# Sequence changes in a minibinder against a Campylobacterales methyltransferase

The target is the methylated-DNA--protein-cysteine methyltransferase from Campylobacterales.

Target sequence: MEEVFCGVLESLLGKLKICATKEVILCVDFLENNTKIEIRENSLVIECKKQLKEYFLKERRGFDLPLRICGSEFEKVVYGELLKIPYGEVRTYKQIAQNINKSKACRAVGNANSKNKLAILVPCHRVVAKSGIGGYNGGIDKKIKLLELEKGLA

Starting binder, the first parent: MSELERFLEALRRALRELLRRNPELEYVIVGFQIGDELIVFWQRIKTGEDIDRGIERIRRFLESQ

The two are predicted to dock like this:
Amino acid sequence: MEEVFCGVLESLLGKLKICATKEVILCVDFLENNTKIEIRENSLVIECKKQLKEYFLKERRGFDLPLRICGSEFEKVVYGELLKIPYGEVRTYKQIAQNINKSKACRAVGNANSKNKLAILVPCHRVVAKSGIGGYNGGIDKKIKLLELEKGLA
Amino acid sequence: MSELERFLEALRRALRELLRRNPELEYVIVGFQIGDELIVFWQRIKTGEDIDRGIERIRRFLESQ
Repeated sequence: MEEVFCGVLESLLGKLKICATKEVILCVDFLENNTKIEIRENSLVIECKKQLKEYFLKERRGFDLPLRICGSEFEKVVYGELLKIPYGEVRTYKQIAQNINKSKACRAVGNANSKNKLAILVPCHRVVAKSGIGGYNGGIDKKIKLLELEKGLA
Repeated sequence: MSELERFLEALRRALRELLRRNPELEYVIVGFQIGDELIVFWQRIKTGEDIDRGIERIRRFLESQ
């Protein structure tokens, strides 16, 4: 059993849960306002909170963190493509599917995005539908705020 | 020098050369597939200190395996 450390960051998107081992970040999840978690931070949780705070203040565009990415082989391939999307840019689900040589897998890309355990750090908010914003864990309002932040509108 | 130390030294040199040749780069992504897990180091490389910090993080992770 790995020891897991967790903390909470208050943000313009509400509360974020951050969990890590001694070596890697495990999750960044949105919390409902009345959810309680056991707070037990290590240096890596503290550093992740610092970098996310800097991101929300527009002082940081990229991260300097070790991540553990979990999922099926297909999901891990999708998340690797998401990591290539620069701050302030977007891609469509079709573009992601094409880039991983699975051009007919747009719905499956969306499903993988919905399972992303590392919100913001693995930037699934940067993937949109051709016809509009698309979905997002925690609600479409959070996705809009993240995109506006990255374009300098927030 | 252990095999781990040789690897880390080679990686450090490669990242310093990458920074020297491409001063506009801000970060790199280094991934390790270990069993079923993908471990990703999103690594800032704007300074030598950034690179050294990233190498130490990778060392600690690999030593824990």

Every structure and every binding outcome below is computed from models, not measured, so each effect on binding is a prediction.

## 1. E26D + F41K + Q43R + R57N

This variant is predicted to bind much more weakly, so the starting design remains the parent. In the parent, binder Phe41 (strand 2) lies against target Pro66, while Arg57 (helix 2) forms a salt bridge with target Asp64 and hydrogen-bonds to its backbone. Gln43 only grazes the target and Glu26 has no lasting contact. The variant has no reliable modelled pose. Asn57 cannot replace Arg57's positive charge, a likely but unisolated cost.

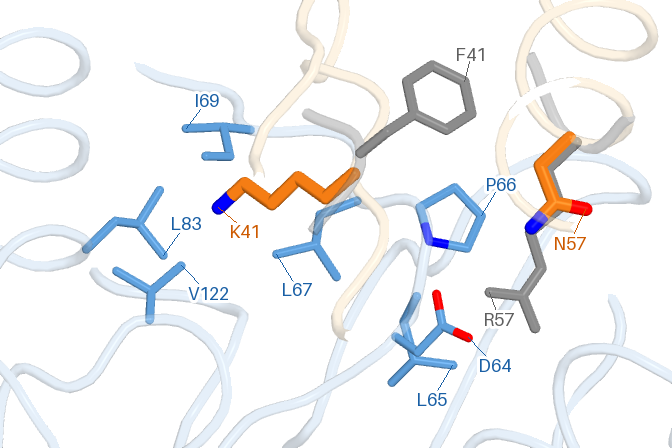
Close-up of F41K and R57N, laid onto the earlier design's pose, near target Asp64, Leu65 and Pro66; old side chains are gray, new ones orange and target residues blue. Throughout, dashed lines are the polar contacts of just the one model drawn; the discussion ignores those that don't recur across predictions.

## 2. A14R + L18I + W42H + R44A

Predicted binding is weaker, and the parent stays. Ala14 and Leu18 sit on helix 1, away from steady target contact. On strand 2, Trp42 covers target Gly62, Phe63, Leu83 and Leu121, and Arg44 contacts Asp64. With no dependable pose for the variant, the new contacts are unknown. His42 is smaller and more polar than Trp, which may suit these largely nonpolar neighbors less well, but the swaps are not separated.

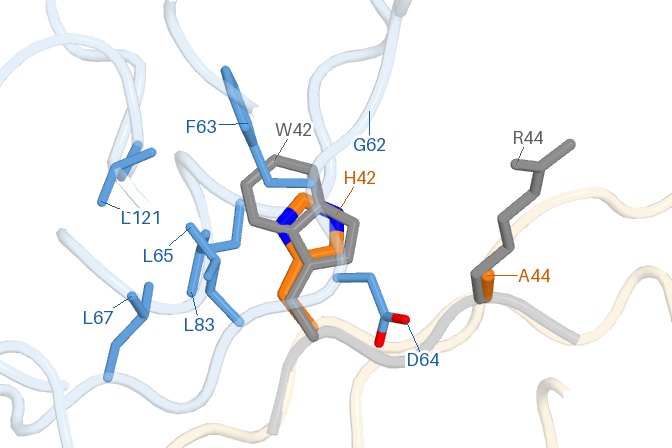
Close-up of W42H and R44A near target Gly62, Phe63, Asp64, Leu83 and Leu121.

## 3. E37L + R44A + R57K + S64A

The combination is computed to be unfavorable, and the parent is kept. Binder Glu37 (strand 2) pairs with target Arg68, and Arg57 (helix 2) with target Asp64. Arg44 also touches Asp64, while Ser64, near the end of helix 2, rests on target Glu23. The variant's pose is uncertain. Leu37 has no charge to offer Arg68, a plausible contributor, though four swaps share the result.

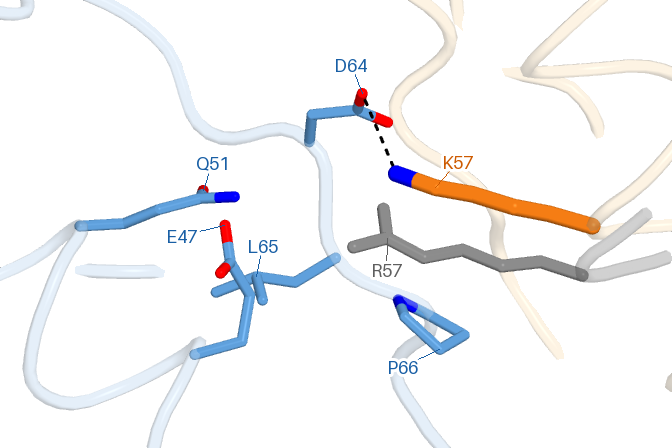
Close-up of R57K near target Glu47, Gln51, Asp64, Leu65 and Pro66.

## 4. I29V + Q33P + L38V + F61R

This variant is predicted to bind more weakly and is not carried forward. Ile29 (strand 1) touches target Leu83, and Gln33 on the same strand has only slight contact with Lys76. Leu38 (strand 2) pairs through its backbone with target Ile69 and also covers Lys76. Phe61 (helix 2) rests on Glu23 and Val24. No trustworthy pose shows what replaces these contacts, so the loss cannot be assigned to one swap.

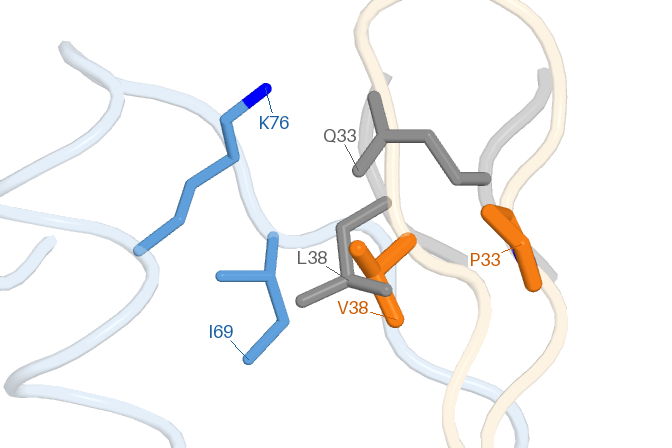
Close-up of L38V and Q33P near target Ile69 and Lys76.

## 5. L38G + V40A + R57A + F61Y

Predicted binding is much weaker, leaving the parent unchanged. Leu38 and Val40, both on strand 2, contact target Ile69; their backbones pair with Ile69 and Leu67. Arg57 holds target Asp64, and Phe61 lies by Glu23 and Val24. Three of the swaps shorten side chains at contacting positions, so lost contact is a reasonable inference, but the variant has no settled pose to confirm it.

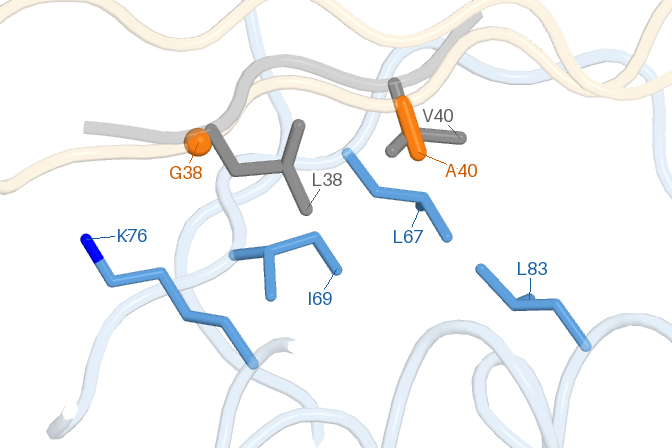
Close-up of V40A and L38G near target Leu67, Ile69, Lys76 and Leu83.

## 6. W42R

Predicted binding is essentially unchanged, and the parent is retained. Replacing Trp42 on strand 2 gives up its broad contact with target Phe63, Leu83 and Leu121 and its backbone pairing with Leu65. Arg42 makes only light contact with Gly62, Phe63, Asp64 and Leu65. Nearby, Tyr27 loses Gly62, while Arg44 and Arg53 lose contacts with Asp64. These losses do not explain the near-neutral prediction.

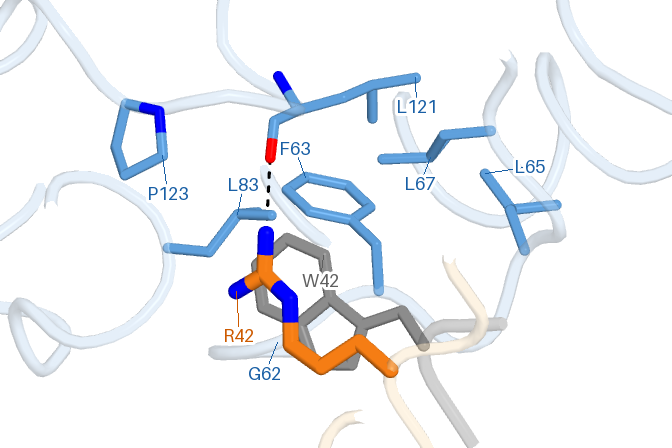
Close-up of W42R near target Gly62, Phe63, Leu65, Leu83 and Leu121.

## 7. V40I + W42A + R53E + R57K

The variant is computed to be unfavorable, so the parent stays in place. Val40 and Trp42 are strand 2 contacts; Arg53 and Arg57, on helix 2, both form salt bridges with target Asp64. The new pose is unreliable. Glu53 would bring a negative charge to a position that previously paired with an acid, a likely mismatch, but its effect is not isolated.

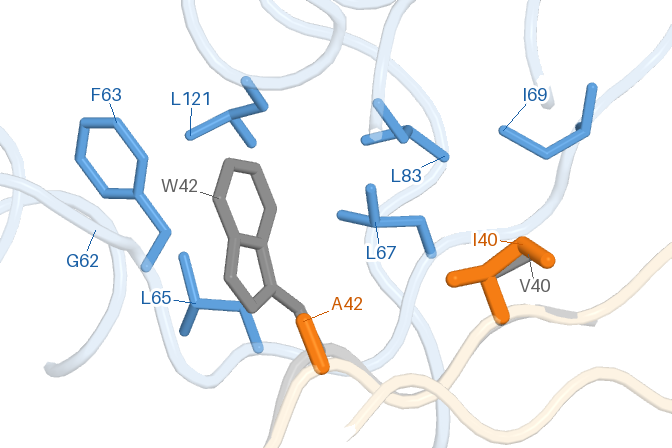
Close-up of V40I and W42A near target Gly62, Phe63, Leu65, Leu67, Ile69 and Leu83.

## 8. W42L

Predicted binding is far stronger, and this variant becomes the parent. Trp42 on strand 2 contacts target Gly62, Phe63, Leu83 and Leu121. Leu42 instead contacts Phe63 and Leu67, keeping the backbone pairing with Leu65. Because this is the only swap, the predicted gain belongs to it. Leu is smaller than Trp yet still nonpolar, which may suit Phe63 and Leu67 better.

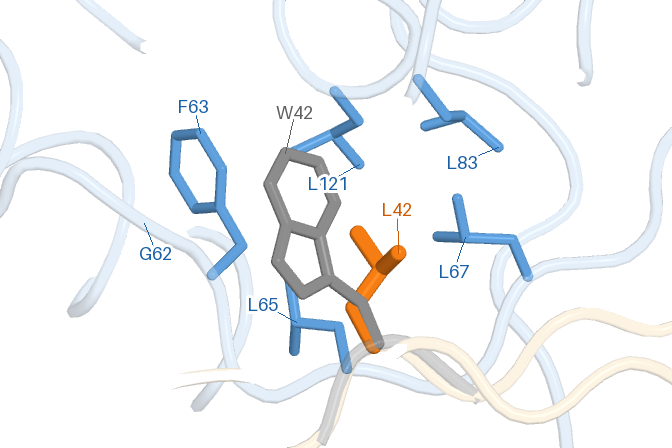
Close-up of W42L near target Gly62, Phe63, Leu65, Leu67, Leu83 and Leu121.

## 9. Y27S + G31P + Q43V + R44A

This variant is predicted to bind more tightly and becomes the new parent. On strand 1, Tyr27 gives up hydrogen bonds to target Arg60 and the Gly62 backbone; Ser27 still touches Gly62. Pro31 has no steady contact, and Val43 touches Phe63 and Asp64 only lightly. On strand 2, Ala44 keeps contact with Asp64 but loses Arg44's backbone hydrogen bond. Elsewhere, Glu26 gains Arg61, Ile39 gains Val24 and Ser64 hydrogen-bonds to Glu23, while Phe61 loses Val24. The contacts do not show which swap helps.

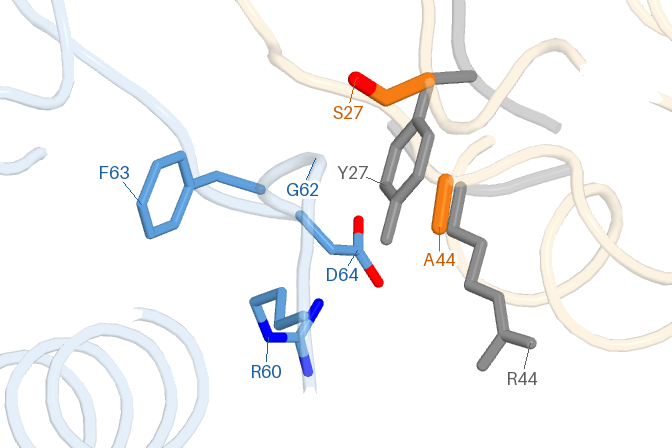
Close-up of Y27S and R44A near target Arg60, Gly62, Phe63 and Asp64.

## 10. E26Y + I29K + L38K + R53D

Predicted binding is much weaker, and the parent remains. Tyr26 still contacts target Arg61 and gains a hydrogen bond to it; Lys29 retains Leu83 and reaches Lys84 and the Gly80 backbone. Lys38 preserves contact with Ile69 and Lys76. Asp53 on helix 2, however, loses the salt bridge with Asp64, and binder Asp36 loses its backbone hydrogen bond to Lys76. Exchanging Arg53 for an acid near Asp64 is a likely cost within this combination.

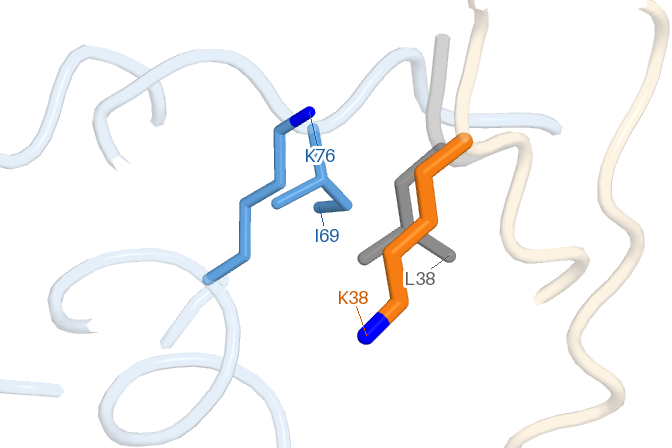
Close-up of L38K near target Ile69 and Lys76.

## 11. E26Q + Q33K + L38Y + A44H

The combination is computed to be unfavorable and is set aside. Gln26 keeps contact with target Arg61, Tyr38 with Ile69 and Lys76, and His44 with Asp64; Lys33, like Gln33, has no steady contact. Even the backbone pairing at position 38 survives. Gln26 does lack Glu26's negative charge beside Arg61, but the preserved contacts do not identify the cause.

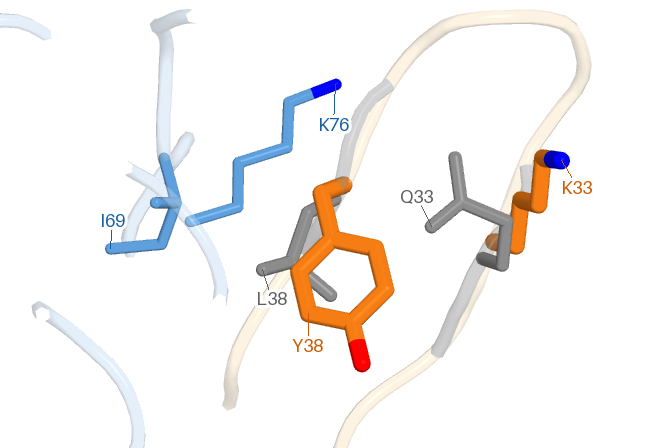
Close-up of L38Y and Q33K near target Ile69 and Lys76.

## 12. K46R

Predicted binding is about the same, so the parent is unchanged. Lys46 sits in a binder loop without steady target contact. Arg46 comes near target Arg60, bringing two positive charges together, yet the prediction hardly responds. Since the swap preserves charge, a small effect is unsurprising.

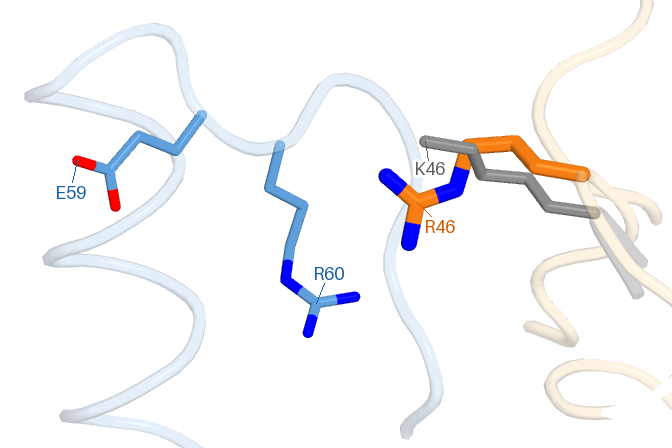
Close-up of K46R near target Glu59 and Arg60.

## 13. E37R + V40I + L42V + F61M

This variant is predicted to bind far more weakly, and the parent stays. Arg37 loses the salt bridge with target Arg68 and sets positive charge against positive charge, a likely penalty. Ile40 adds contact with Leu83, and Val42 keeps Leu42's contacts. Met61 has little hold on Glu23; Ser64 still reaches that residue, but Gln65 loses its hydrogen bond to it. Ile39 also loses Arg68. The four effects remain entangled.

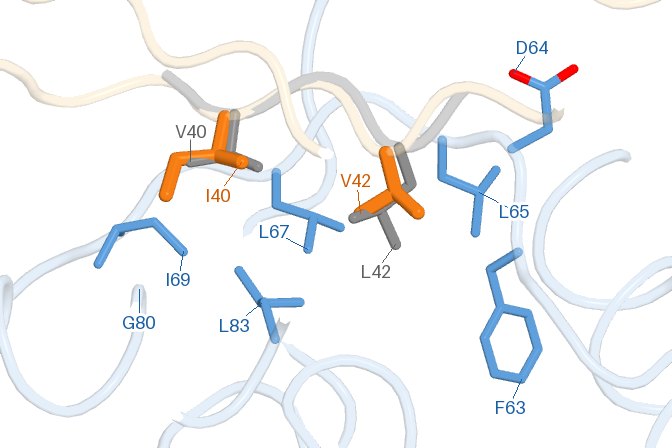
Close-up of L42V and V40I near target Phe63, Leu65, Leu67, Ile69 and Leu83.

## 14. Q33E + E37D + L42Q + K46E

Predicted binding is much weaker; the parent is not replaced. Asp37 keeps the salt bridge with target Arg68, and positions 33 and 46 still lack steady contact. Gln42 retains Phe63, Leu67 and the backbone pairing with Leu65, and adds Leu83, while Phe61 gains Val24. A polar side chain among nonpolar neighbors may be the problem at position 42, although the contacts alone do not show it.

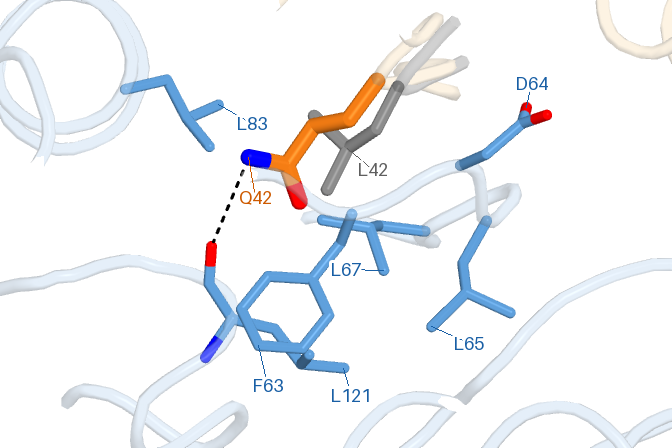
Close-up of L42Q near target Phe63, Leu65, Leu67, Leu83 and Leu121.

## 15. E26Q + I29K + I39F + F61Q

The variant is computed to be strongly unfavorable, and the parent holds. Glu26 contacts target Arg61, Ile29 touches Leu83, Ile39 spans Val24 and Arg68, and Phe61 lies against Glu23. The model finds no convincing pose for the replacements. Lys29 puts a charge where a nonpolar side chain met Leu83, one possible cost among several.

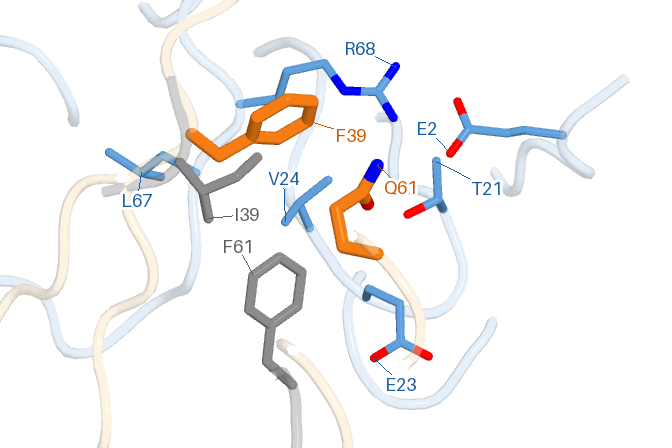
Close-up of I39F and F61Q near target Glu23, Val24, Leu67 and Arg68.

## 16. I29P + E37D + K46R + G48E

Predicted binding is stronger, and this variant becomes the parent. Pro29 on strand 1 keeps contact with target Leu83, and Asp37 on strand 2 keeps the salt bridge with Arg68. Arg46 and Glu48 have no steady target contact. Ser27 gains a hydrogen bond to the Phe63 backbone. Conserving the acid at position 37 fits the positive charge of Arg68, but the source of the gain is unresolved.

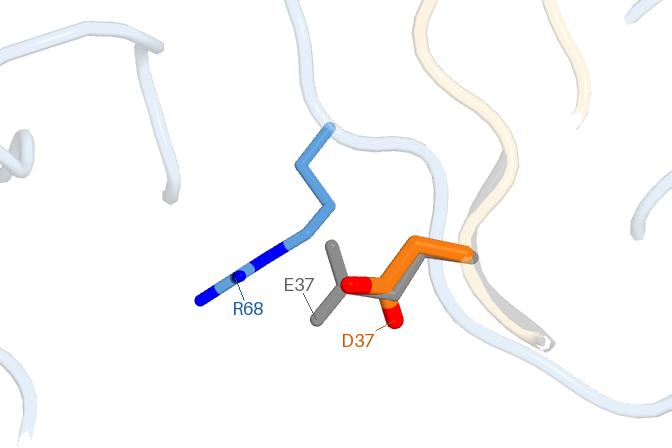
Close-up of E37D near target Arg68.

## 17. D37T + L42F + F61A + S64F

This variant is predicted to bind much more weakly and is not adopted. Thr37 still touches target Arg68 but, being uncharged, loses the salt bridge. Phe42 broadens contact to Asp64, Leu65 and Leu83. Ala61 loses Glu23, and Phe64 trades a hydrogen bond to Glu23 for slight contact. Ile39 loses Arg68, while binder Asp50 comes near the like-charged Asp64. Losing the charge pair at Arg68 probably contributes; no single swap is isolated.

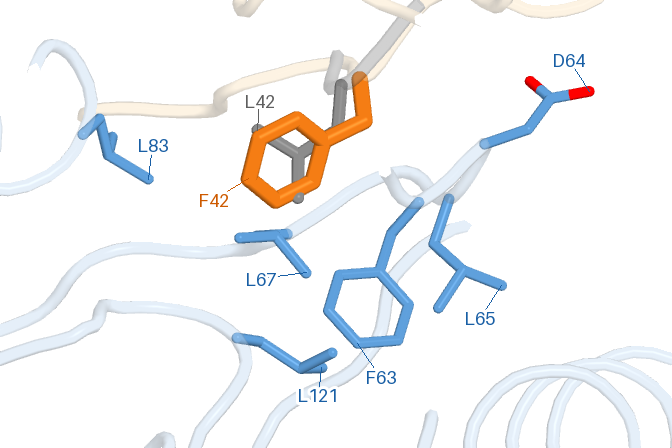
Close-up of L42F near target Phe63, Asp64, Leu65, Leu67 and Leu83.

## 18. P29L + L42E + V43A + A44E

Predicted binding is far weaker, so the parent stands. Pro29 contacts target Leu83, Leu42 contacts Phe63 and Leu67, and Ala44 touches Asp64; Val43 is peripheral. The variant yields no dependable pose. Glu44 would place an acid near acidic Asp64, and Glu42 a charge near nonpolar residues. Both are plausible costs, but they are not separated.

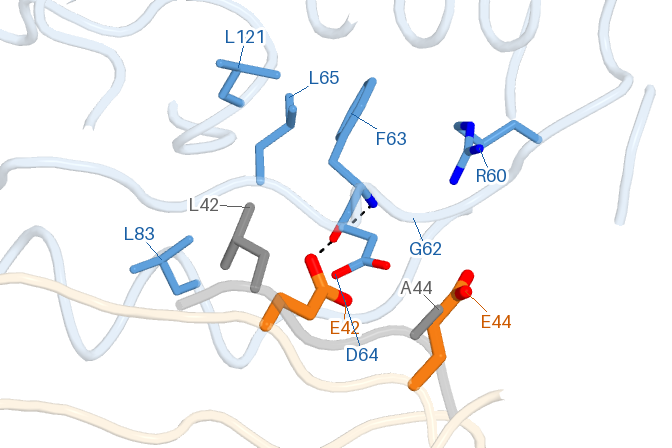
Close-up of L42E and A44E near target Phe63, Asp64, Leu65, Leu83 and Leu121.

## Overall best design

The best design is the variant carrying I29P + E37D + K46R + G48E on top of the earlier gains. It is predicted to bind far more tightly than the starting design.

Final binder: MSELERFLEALRRALRELLRRNPELESVPVPFQIGDDLIVFLVAIRTEEDIDRGIERIRRFLESQ

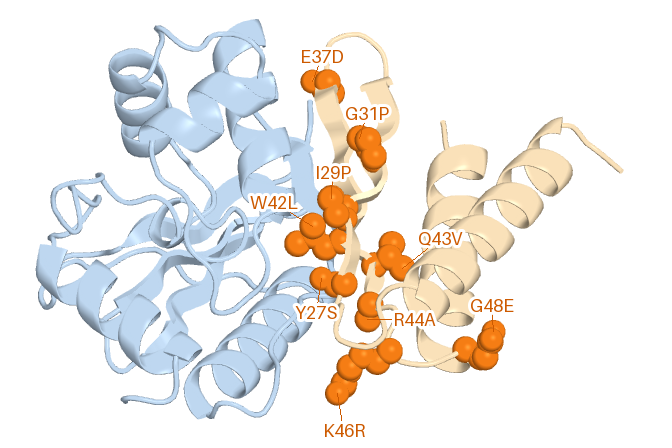
The whole final complex, with the target pale blue, the binder pale orange and side chains that differ from the start shown as orange spheres.

## What this target wants from a binder

The predictions favor a binder whose strand 2 pairs with the target's Leu65, Leu67 and Ile69. At binder position 42, Leu is the clearest choice: its benefit over Trp is isolated, whereas Val, Gln, Phe and Glu appear only in weaker combinations. Leu38 and Val40 also merit keeping, though their replacements were never tested alone.

Position 37 favors an acid facing target Arg68. Asp appears in both a weaker and a stronger combination, so its advantage over Glu is unproven; Leu, Arg and Thr occur only in weaker ones. Arg53 and Arg57 suit acidic Asp64, and the predictions give no support for replacing them. Near the same residue, Ala44 is acceptable, while Glu44 is best avoided.

At the edges, Pro29 against Leu83, Ser27 by Gly62 and Phe63, and Phe61 and Ser64 near Glu23 all belong to the best design, but their separate contributions remain unknown. Position 46 tolerates Lys or Arg. Above all, the predictions favor matching charge and polarity to the neighboring target residue over simply adding contacts.